Client: How does a nanobody hold a largely helical surface where a few greasy side chains sit among serines, threonines and glutamines? My target is a bacterial TfoX N-terminal domain-containing protein.

Target: MTTEEAFYTSIGQSISEAEQSQMFGKPCFKINGKAFVSFFQDAMVFKLTGNTREAALQLAGAVLFDPSGKNRPMKEWIQVPYAHQSEWSRLAQEAFQYVKSNKTRMQ

Starting nanobody: QVQLQESGGGLVQPGGSLRLSCAASGFTGSTKATSWVRQAPGEGREWVSFIATSTGWTYYADSVKGRFTIARDNVKNTLYLLMDSLKSDDTAVYYCARIIPISVIGGWGILEVVWGQGTQVTVSS

Predicted complex (target, then binder):
């Protein structure tokens, strides 16, 4: 585990009701069986919508999450580099609230 | 003000055991994680074991699983690392490390690692 992953893990473990799990072999945290954050290549990944999603995409080095690497990015999943770790706790809580309120809706 | 002080390092033969201790003082806010991190000569830092404070969830590096045990005593504010079946590859400086929030704005914290001074563990045949 790297420092980046230790920060990710600490953030996810501090969110009440979040369950540590996996999504397609990648680490994630879930609420009501739905992932809201993940960790990939020393970056934290967030399921976001609306103004929070657009603001996250404006962070330098932030991209739509493409775990396959085959130019198939996930529209609501934003990968945010460790350089912006100061945003990670806030973005994780926004992602948690979004997914918690969006129970059985598709990704 | 915040301090982490390790003790219990030393020279030990392969197959031997050690118990490391880390006394914490001056911490007034929440701690997100308490951990042991090691650095071998010429190597980067490796997180050996980690306790997430809120849930008690515990991590062990694959290289130490089944041999090392992390434990905490919240009354004494002390973290332990029980090391059994030590190997030459375990030779390193061992640091106690805490992940804490350093700024809380609107309930969100910017995270930082607080490091101890380190204690040398040497496993030599």
């Amino acid at each position: 585990m790297t420092t980046e992953e230790a920060f990710y893990t600490s953030i996810g473990q501090s969110i009440s009701e979040a369950e540590q799990s996996q999504m397609f072999g990648k680490p994630c945290f879930k609420i009501n069986g739905k992932a809201f954050v993940s960790f990939f290549q020393d970056a934290m990944v967030f399921k976001l919508t609306g103004n929070t999603r657009e603001a996250a995409l404006q962070l330098a080095g932030a991209v739509l999450f493409d775990p396959s690497g085959k130019n198939r990015p996930m529209k609501e999943w934003i990968q945010v580099p460790y350089a912006h770790q100061s945003e990670w706790s806030r973005l994780a809580q926004e992602a948690f609230q979004y997914v918690k309120s969006n129970k059985t809706r598709m990704q | 003000q915040v301090q982490l002080q390790e003790s219990g390092g030393g020279l030990v033969q392969p197959g031997g055991s050690l118990r490391l201790s880390c006394a914490a003082s001056g911490f007034t806010g929440s701690t997100k994680a308490t951990s042991w991190v090691r650095q071998a000569p010429g190597e980067g830092r490796e997180w050996v074991s980690f306790i997430a404070t809120s849930t008690g969830w515990t991590y062990y590096a694959d290289s130490v699983k089944g041999r090392f045990t992390i434990a905490r005593d919240n009354v004494k504010n002390t973290l332990y690392l029980l090391m059994d079946s030590l190997k030459s590859d375990d030779t390193a400086v061992y640091y106690c490390a805490r992940i804490i929030p350093i700024s809380v704005i609107g309930g969100w914290g910017i995270l930082e690692v607080v490091w101890g001074q380190g204690t040398q563990v040497t496993v030599s045949s």

Consultant: It has to cover nonpolar atoms while leaving polar groups with partners or water. Every structure and binding effect here is inferred by computation, not observed. Numbering runs sequentially along each chain, without an antibody scheme.

Client: The binder's L111, in CDR3, rests against target F7 and I11. Tell me plainly whether L111I helps or harms binding.

Consultant: It is predicted to harm it greatly, and no reliable pose emerges. Isoleucine is just as greasy but branches nearer the backbone, so shape probably matters here.

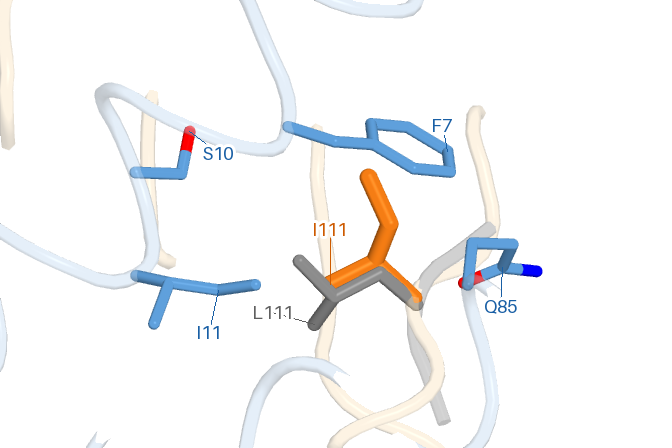
L111I laid onto the earlier pose, with the old side chain gray, the new one orange, and target residues, including F7 and I11, blue. Only one of the repeated predictions is pictured each time, with dashes for its possible hydrogen bonds; the description keeps to bonds found in a majority of the models.

Client: The binder's W57, in CDR2, lies against target T9, Q13 and Q20, hydrogen bonding to Q20. Does W57Y do anything to binding?

Consultant: Yes, it weakens predicted binding, leaving the pose uncertain. Tyrosine may be unable to match the indole's combination of breadth and hydrogen bond geometry.

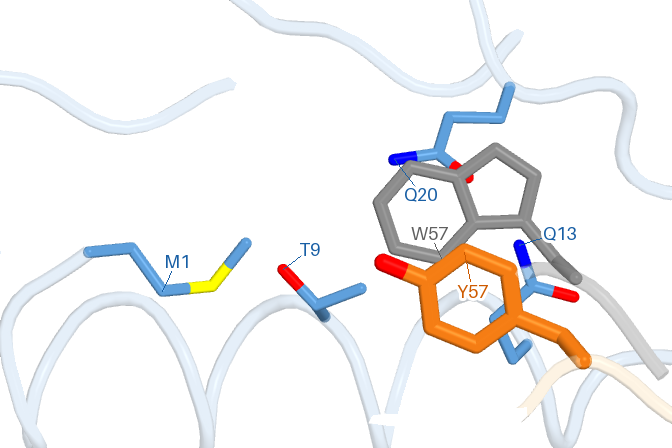
W57Y beside target T9, Q13 and Q20.

Client: The binder's W108, in CDR3, contacts target R90 and Q93. Could W108Y together with W57L cost some grip?

Consultant: Yes, the modelled grip loosens sharply, with no dependable placement. Both substitutions shrink broad rings, but this variant cannot apportion the blame.

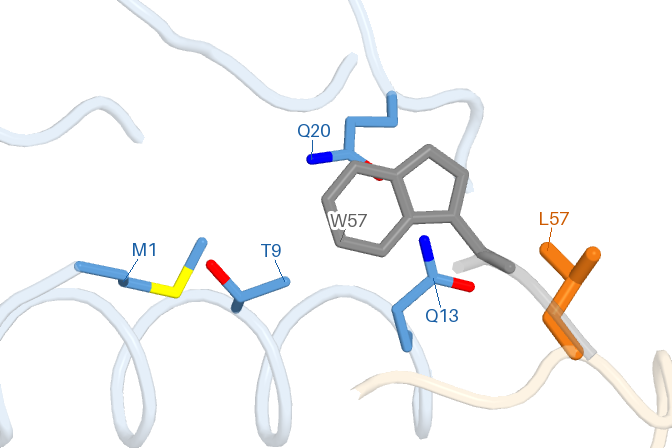
W57L beside target T9, Q13 and Q20.

Client: Rate W57S with L111P, changing the binder's contacts around target Q13 and F7 respectively.

Consultant: Very harmful, the prediction says, and the pose is unresolved. Serine offers little surface and proline constrains the backbone; either or both could be responsible.

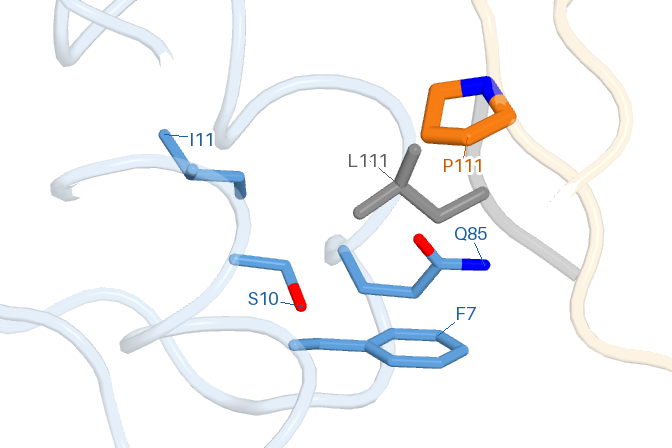
L111P laid onto the earlier pose, near target F7 and I11.

Client: Does W57H, at the ring covering target T9, Q13 and Q20, help or harm?

Consultant: It harms computed binding severely. There are no trustworthy contacts to read, but an aromatic ring with a nitrogen donor seems insufficient without tryptophan's size.

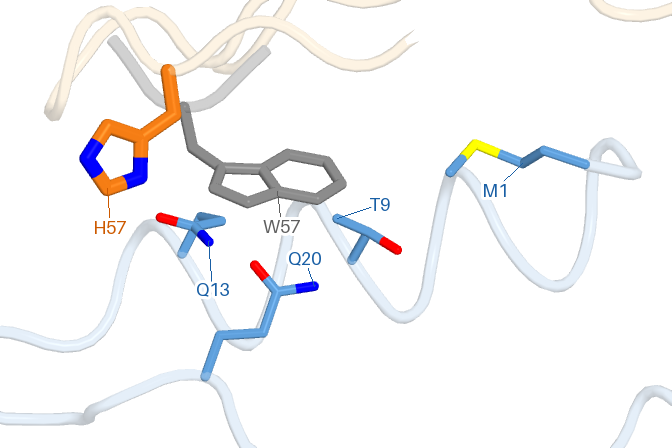
W57H laid onto the earlier pose, near target T9, Q13 and Q20.

Client: The binder's A33, in CDR1, only grazes target S10. Does A33Y do anything at all?

Consultant: Yes, expected binding is much weaker, with no settled pose. Light contact need not mean spare room, and tyrosine may crowd the target helix.

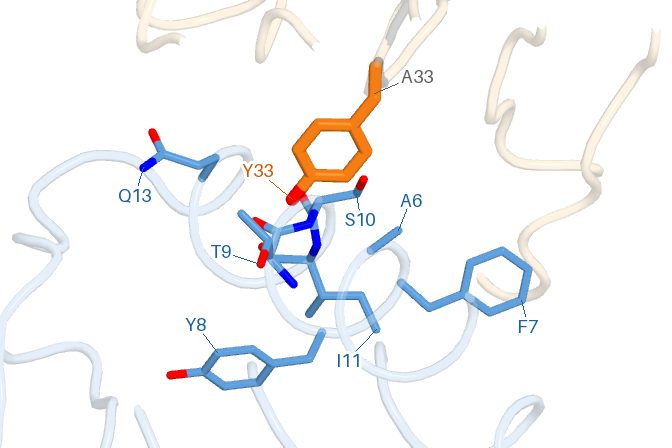
A33Y laid onto the earlier pose, near target A6, T9 and S10.

Client: The binder's I99, in CDR3, meets target A6, F7 and S10. Could I99V cost some grip?

Consultant: Yes, a great deal in the prediction, and the binder cannot be placed reliably. Losing even one carbon may leave a gap against the helix.

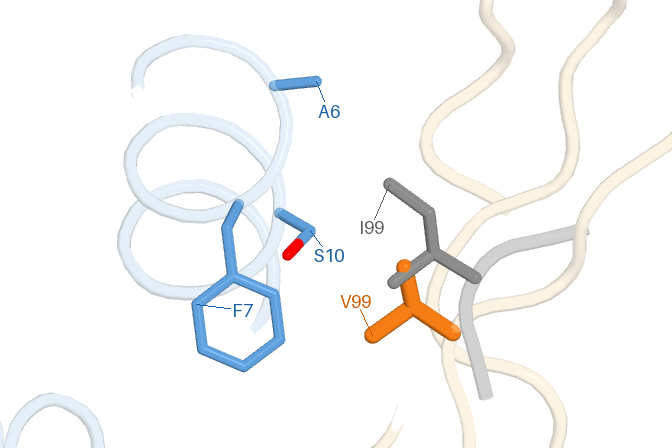
I99V beside target A6, F7 and S10.

Client: The binder's V113, also in CDR3, touches target F7. Rate V113I.

Consultant: Strongly beneficial, by prediction, so this variant replaces the start as the running best. I113 still touches F7, and its extra carbon probably fills space beside that ring more snugly.

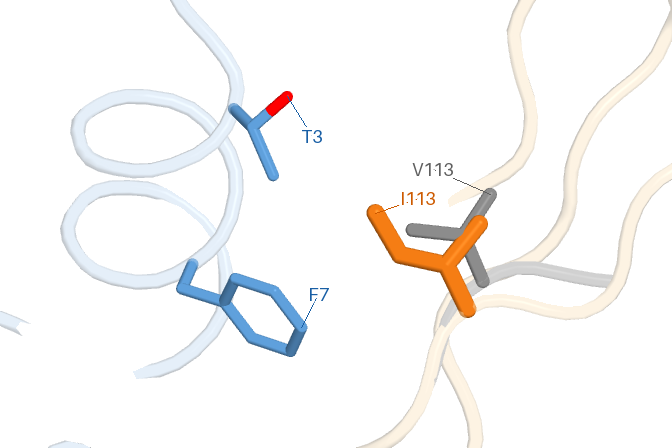
V113I beside target T3 and F7.

Client: With V113I carried forward, tell me whether I110Y helps or harms. That CDR3 isoleucine leans on target S86.

Consultant: It harms predicted binding. Y110 still meets S86, and binder K32 gains contact with target S14, so the contacts don't explain the decline.

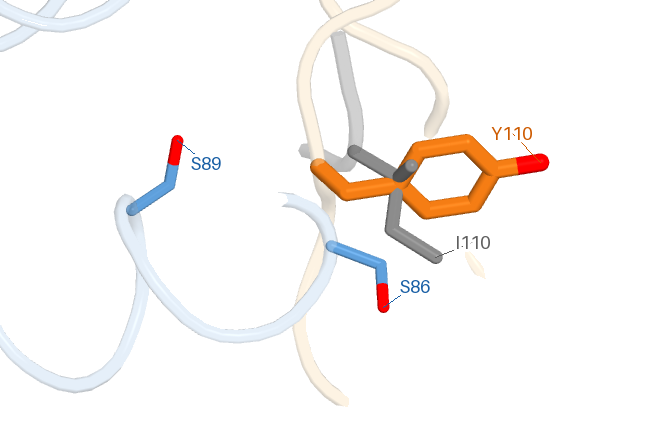
I110Y beside target S86 and S89.

Client: The binder's Y59, in CDR2, touches target M1 and hydrogen bonds to its backbone. Does Y59I change anything?

Consultant: Yes, it weakens modelled binding. I59 still touches M1, but the hydrogen bond goes, as does a contact that binder W57 makes with M1 in the running best. The tyrosine hydroxyl probably helps secure the target's N-terminus.

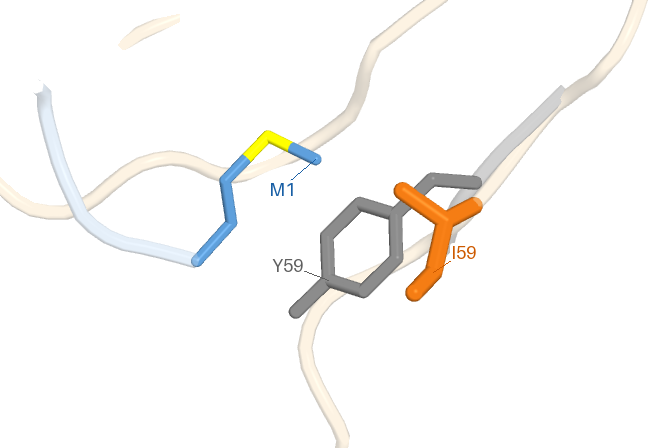
Y59I beside target M1.

Client: The binder's F50, in CDR2, sits against target M1, A6 and T9. Could F50Y cost some grip?

Consultant: Yes, the computed grip loosens. Y50 keeps those neighbors and adds hydrogen bonds to the backbone of target A6 and S10 and to the S10 side chain. In this setting, they may not repay the cost of stripping water from the hydroxyl.

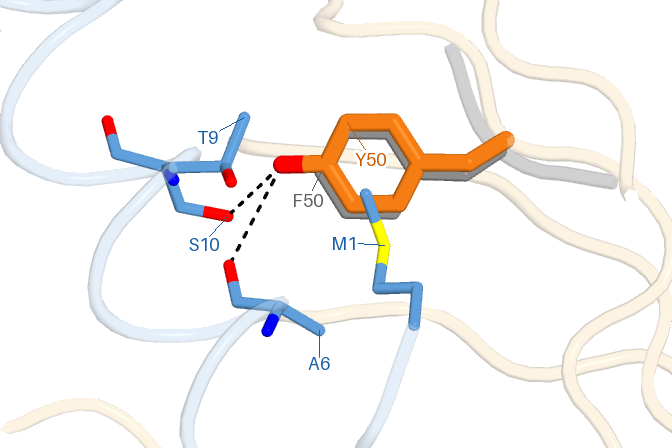
F50Y beside target M1, A6, T9 and S10.

Client: Rate I110K, replacing the isoleucine next to target S86.

Consultant: Neutral, most likely: predicted binding is about the same, and the running best stands. K110 also contacts S86, perhaps through its carbon chain while the charge stays in water.

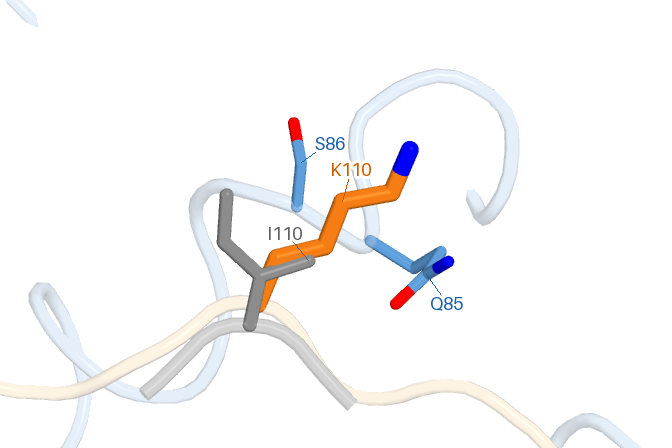
I110K beside target Q85 and S86.

Client: Binder W57 now spans target M1, T9, Q13 and Q20. Does W57L alone help or harm?

Consultant: It harms expected binding badly, and no credible pose results. Leucine is hydrophobic but lacks the flat face and the donor for Q20, which suggests greasiness is not enough.

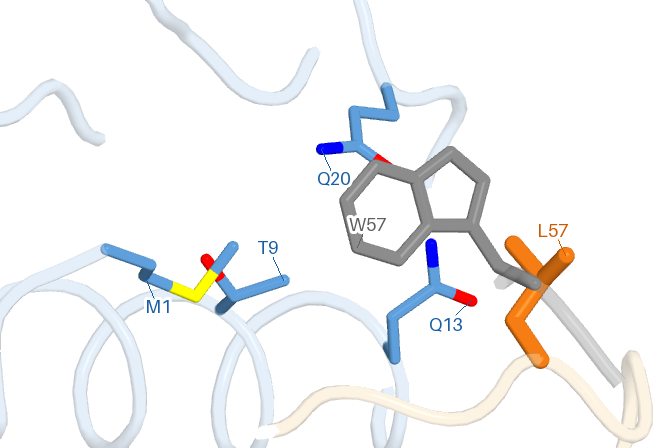
W57L beside target M1, T9, Q13 and Q20.

Client: The binder's G109, in CDR3, hydrogen bonds through its backbone to target S89. Does G109Y do anything?

Consultant: Yes, it strengthens predicted binding and joins V113I in the running best. Y109 keeps the backbone bond, lies against S89 and hydrogen bonds to target S14, which binder K32 now touches too. The ring probably helps by bridging the two helical stretches.

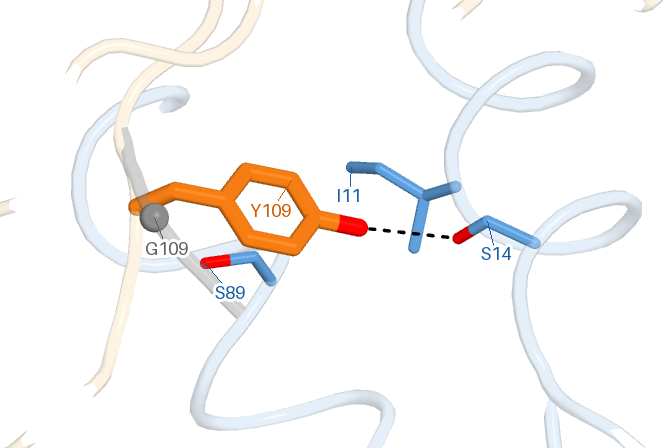
G109Y beside target I11, S14 and S89.

Client: Could W57S cost this running best some grip? The tryptophan still covers target M1, T9, Q13 and Q20.

Consultant: Yes, the modelled grip loosens drastically, and the placement is unreliable. Serine can hydrogen bond, but is presumably too short to span that patch.

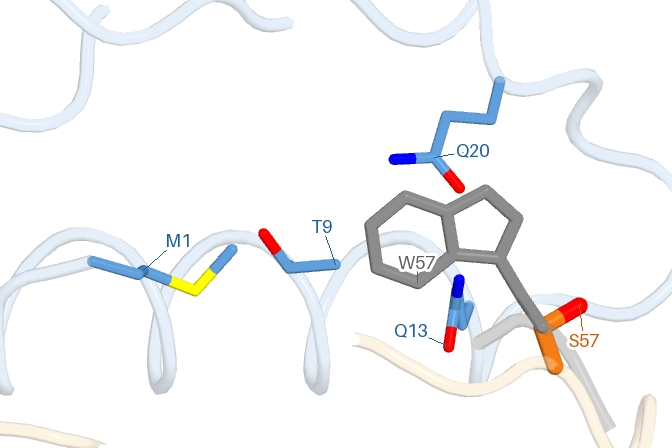
W57S beside target M1, T9, Q13 and Q20.

Client: Rate I110P, again at the binder's contact with target S86.

Consultant: Harmful, by prediction. P110 still meets S86, but neighboring binder Y109 loses its hydrogen bond to target S14 and its packing against S89. Proline may reshape the loop enough to displace that ring.

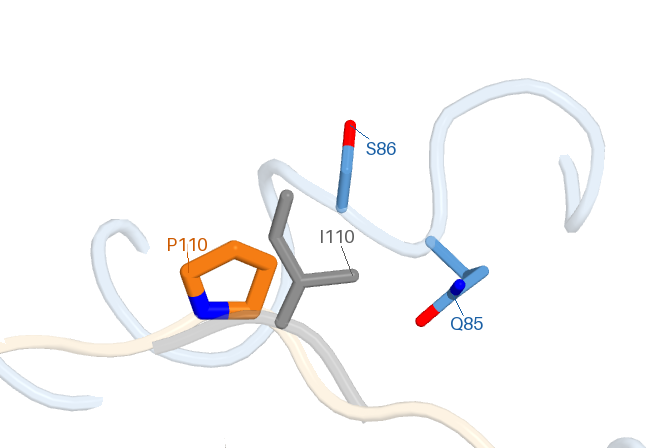
I110P beside target Q85 and S86.

Client: Binder W108 rests on target R90 and Q93, while Y109 links target S14 and S89. Tell me whether W108M with Y109H helps or harms.

Consultant: The pair harms computed binding greatly. M108 retains R90 but loses Q93, and H109 merely brushes S89, without the hydrogen bonds. Binder F50 gains contact with target S10. Thinner CDR3 coverage is the likely cause, though neither substitution is isolated.

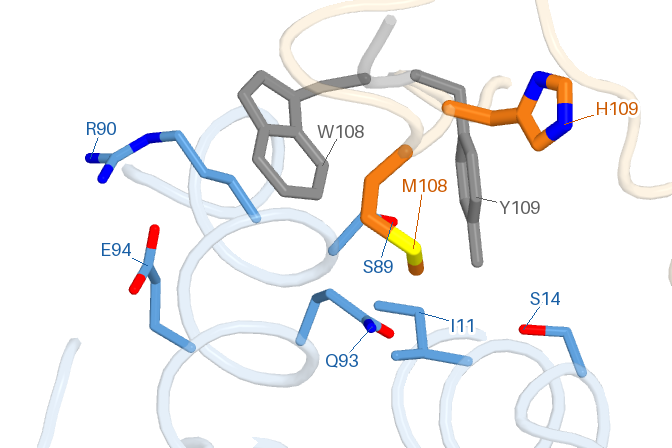
W108M and Y109H beside target S14, S89, R90 and Q93.

Client: Binder F50 meets target M1, A6 and T9, and I110 meets target S86. Do F50Y and I110K together do anything?

Consultant: Yes, they strengthen predicted binding, and both are kept. Those contacts persist, and Y50 hydrogen bonds to the backbone and side chain of target S10, this time without bonding to A6. Binder W108 gains target S89, while W57 loses M1. Earlier, F50Y alone was unfavorable and I110K neutral, but both lacked G109Y. The benefit may depend on the pairing or on that background, so neither gets sole credit.

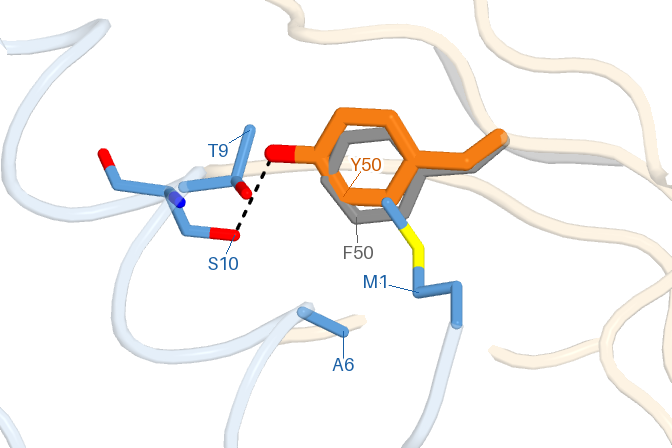
F50Y beside target M1, A6, T9 and S10.

Client: Which variant ranks highest overall?

Consultant: The one carrying F50Y, G109Y, I110K and V113I. It is predicted to bind far better than the start, with a confidently modelled interface.

Its sequence: QVQLQESGGGLVQPGGSLRLSCAASGFTGSTKATSWVRQAPGEGREWVSYIATSTGWTYYADSVKGRFTIARDNVKNTLYLLMDSLKSDDTAVYYCARIIPISVIGGWYKLEIVWGQGTQVTVSS

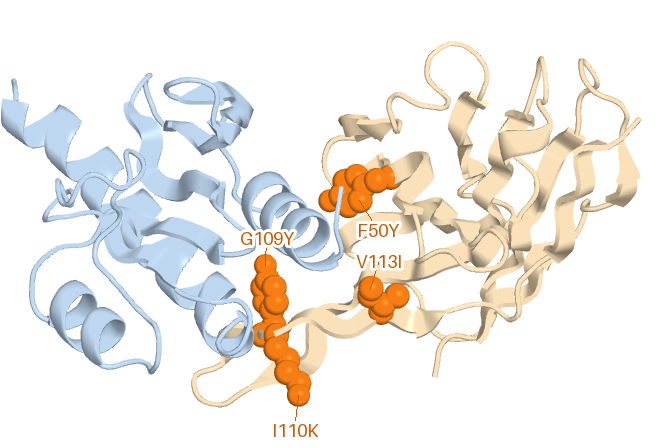
The whole final complex, with the target pale blue, the binder pale orange and the side chains that differ from the start as orange spheres.

Client: What does this target want from a binder?

Consultant: The predictions favor closely fitted aliphatic side chains around target F7: isoleucine at binder positions 99 and 113, and leucine at 111. Valine at either of the first two, or isoleucine at 111, fares much worse.

In CDR2, they favor tryptophan at 57 across target T9, Q13 and Q20, where every replacement tried falls short, and tyrosine at 59 for the backbone of target M1. Binder W47 covers the target's first residues, and S54 and T55 hydrogen bond to target Q13, though no variant tests these three.

Toward the target's other helical stretch, the favored design has binder W108 against target R90 and Q93, and Y109 bridging target S14 and S89. Binder position 110 accepts isoleucine or lysine, while tyrosine at 50 is favored only in the variant that also has Y109 and K110. The predictions argue against tyrosine at binder 33, tyrosine or proline at 110, shrinking 108 and 109 together, and assuming that extra hydrogen bonds alone improve a design.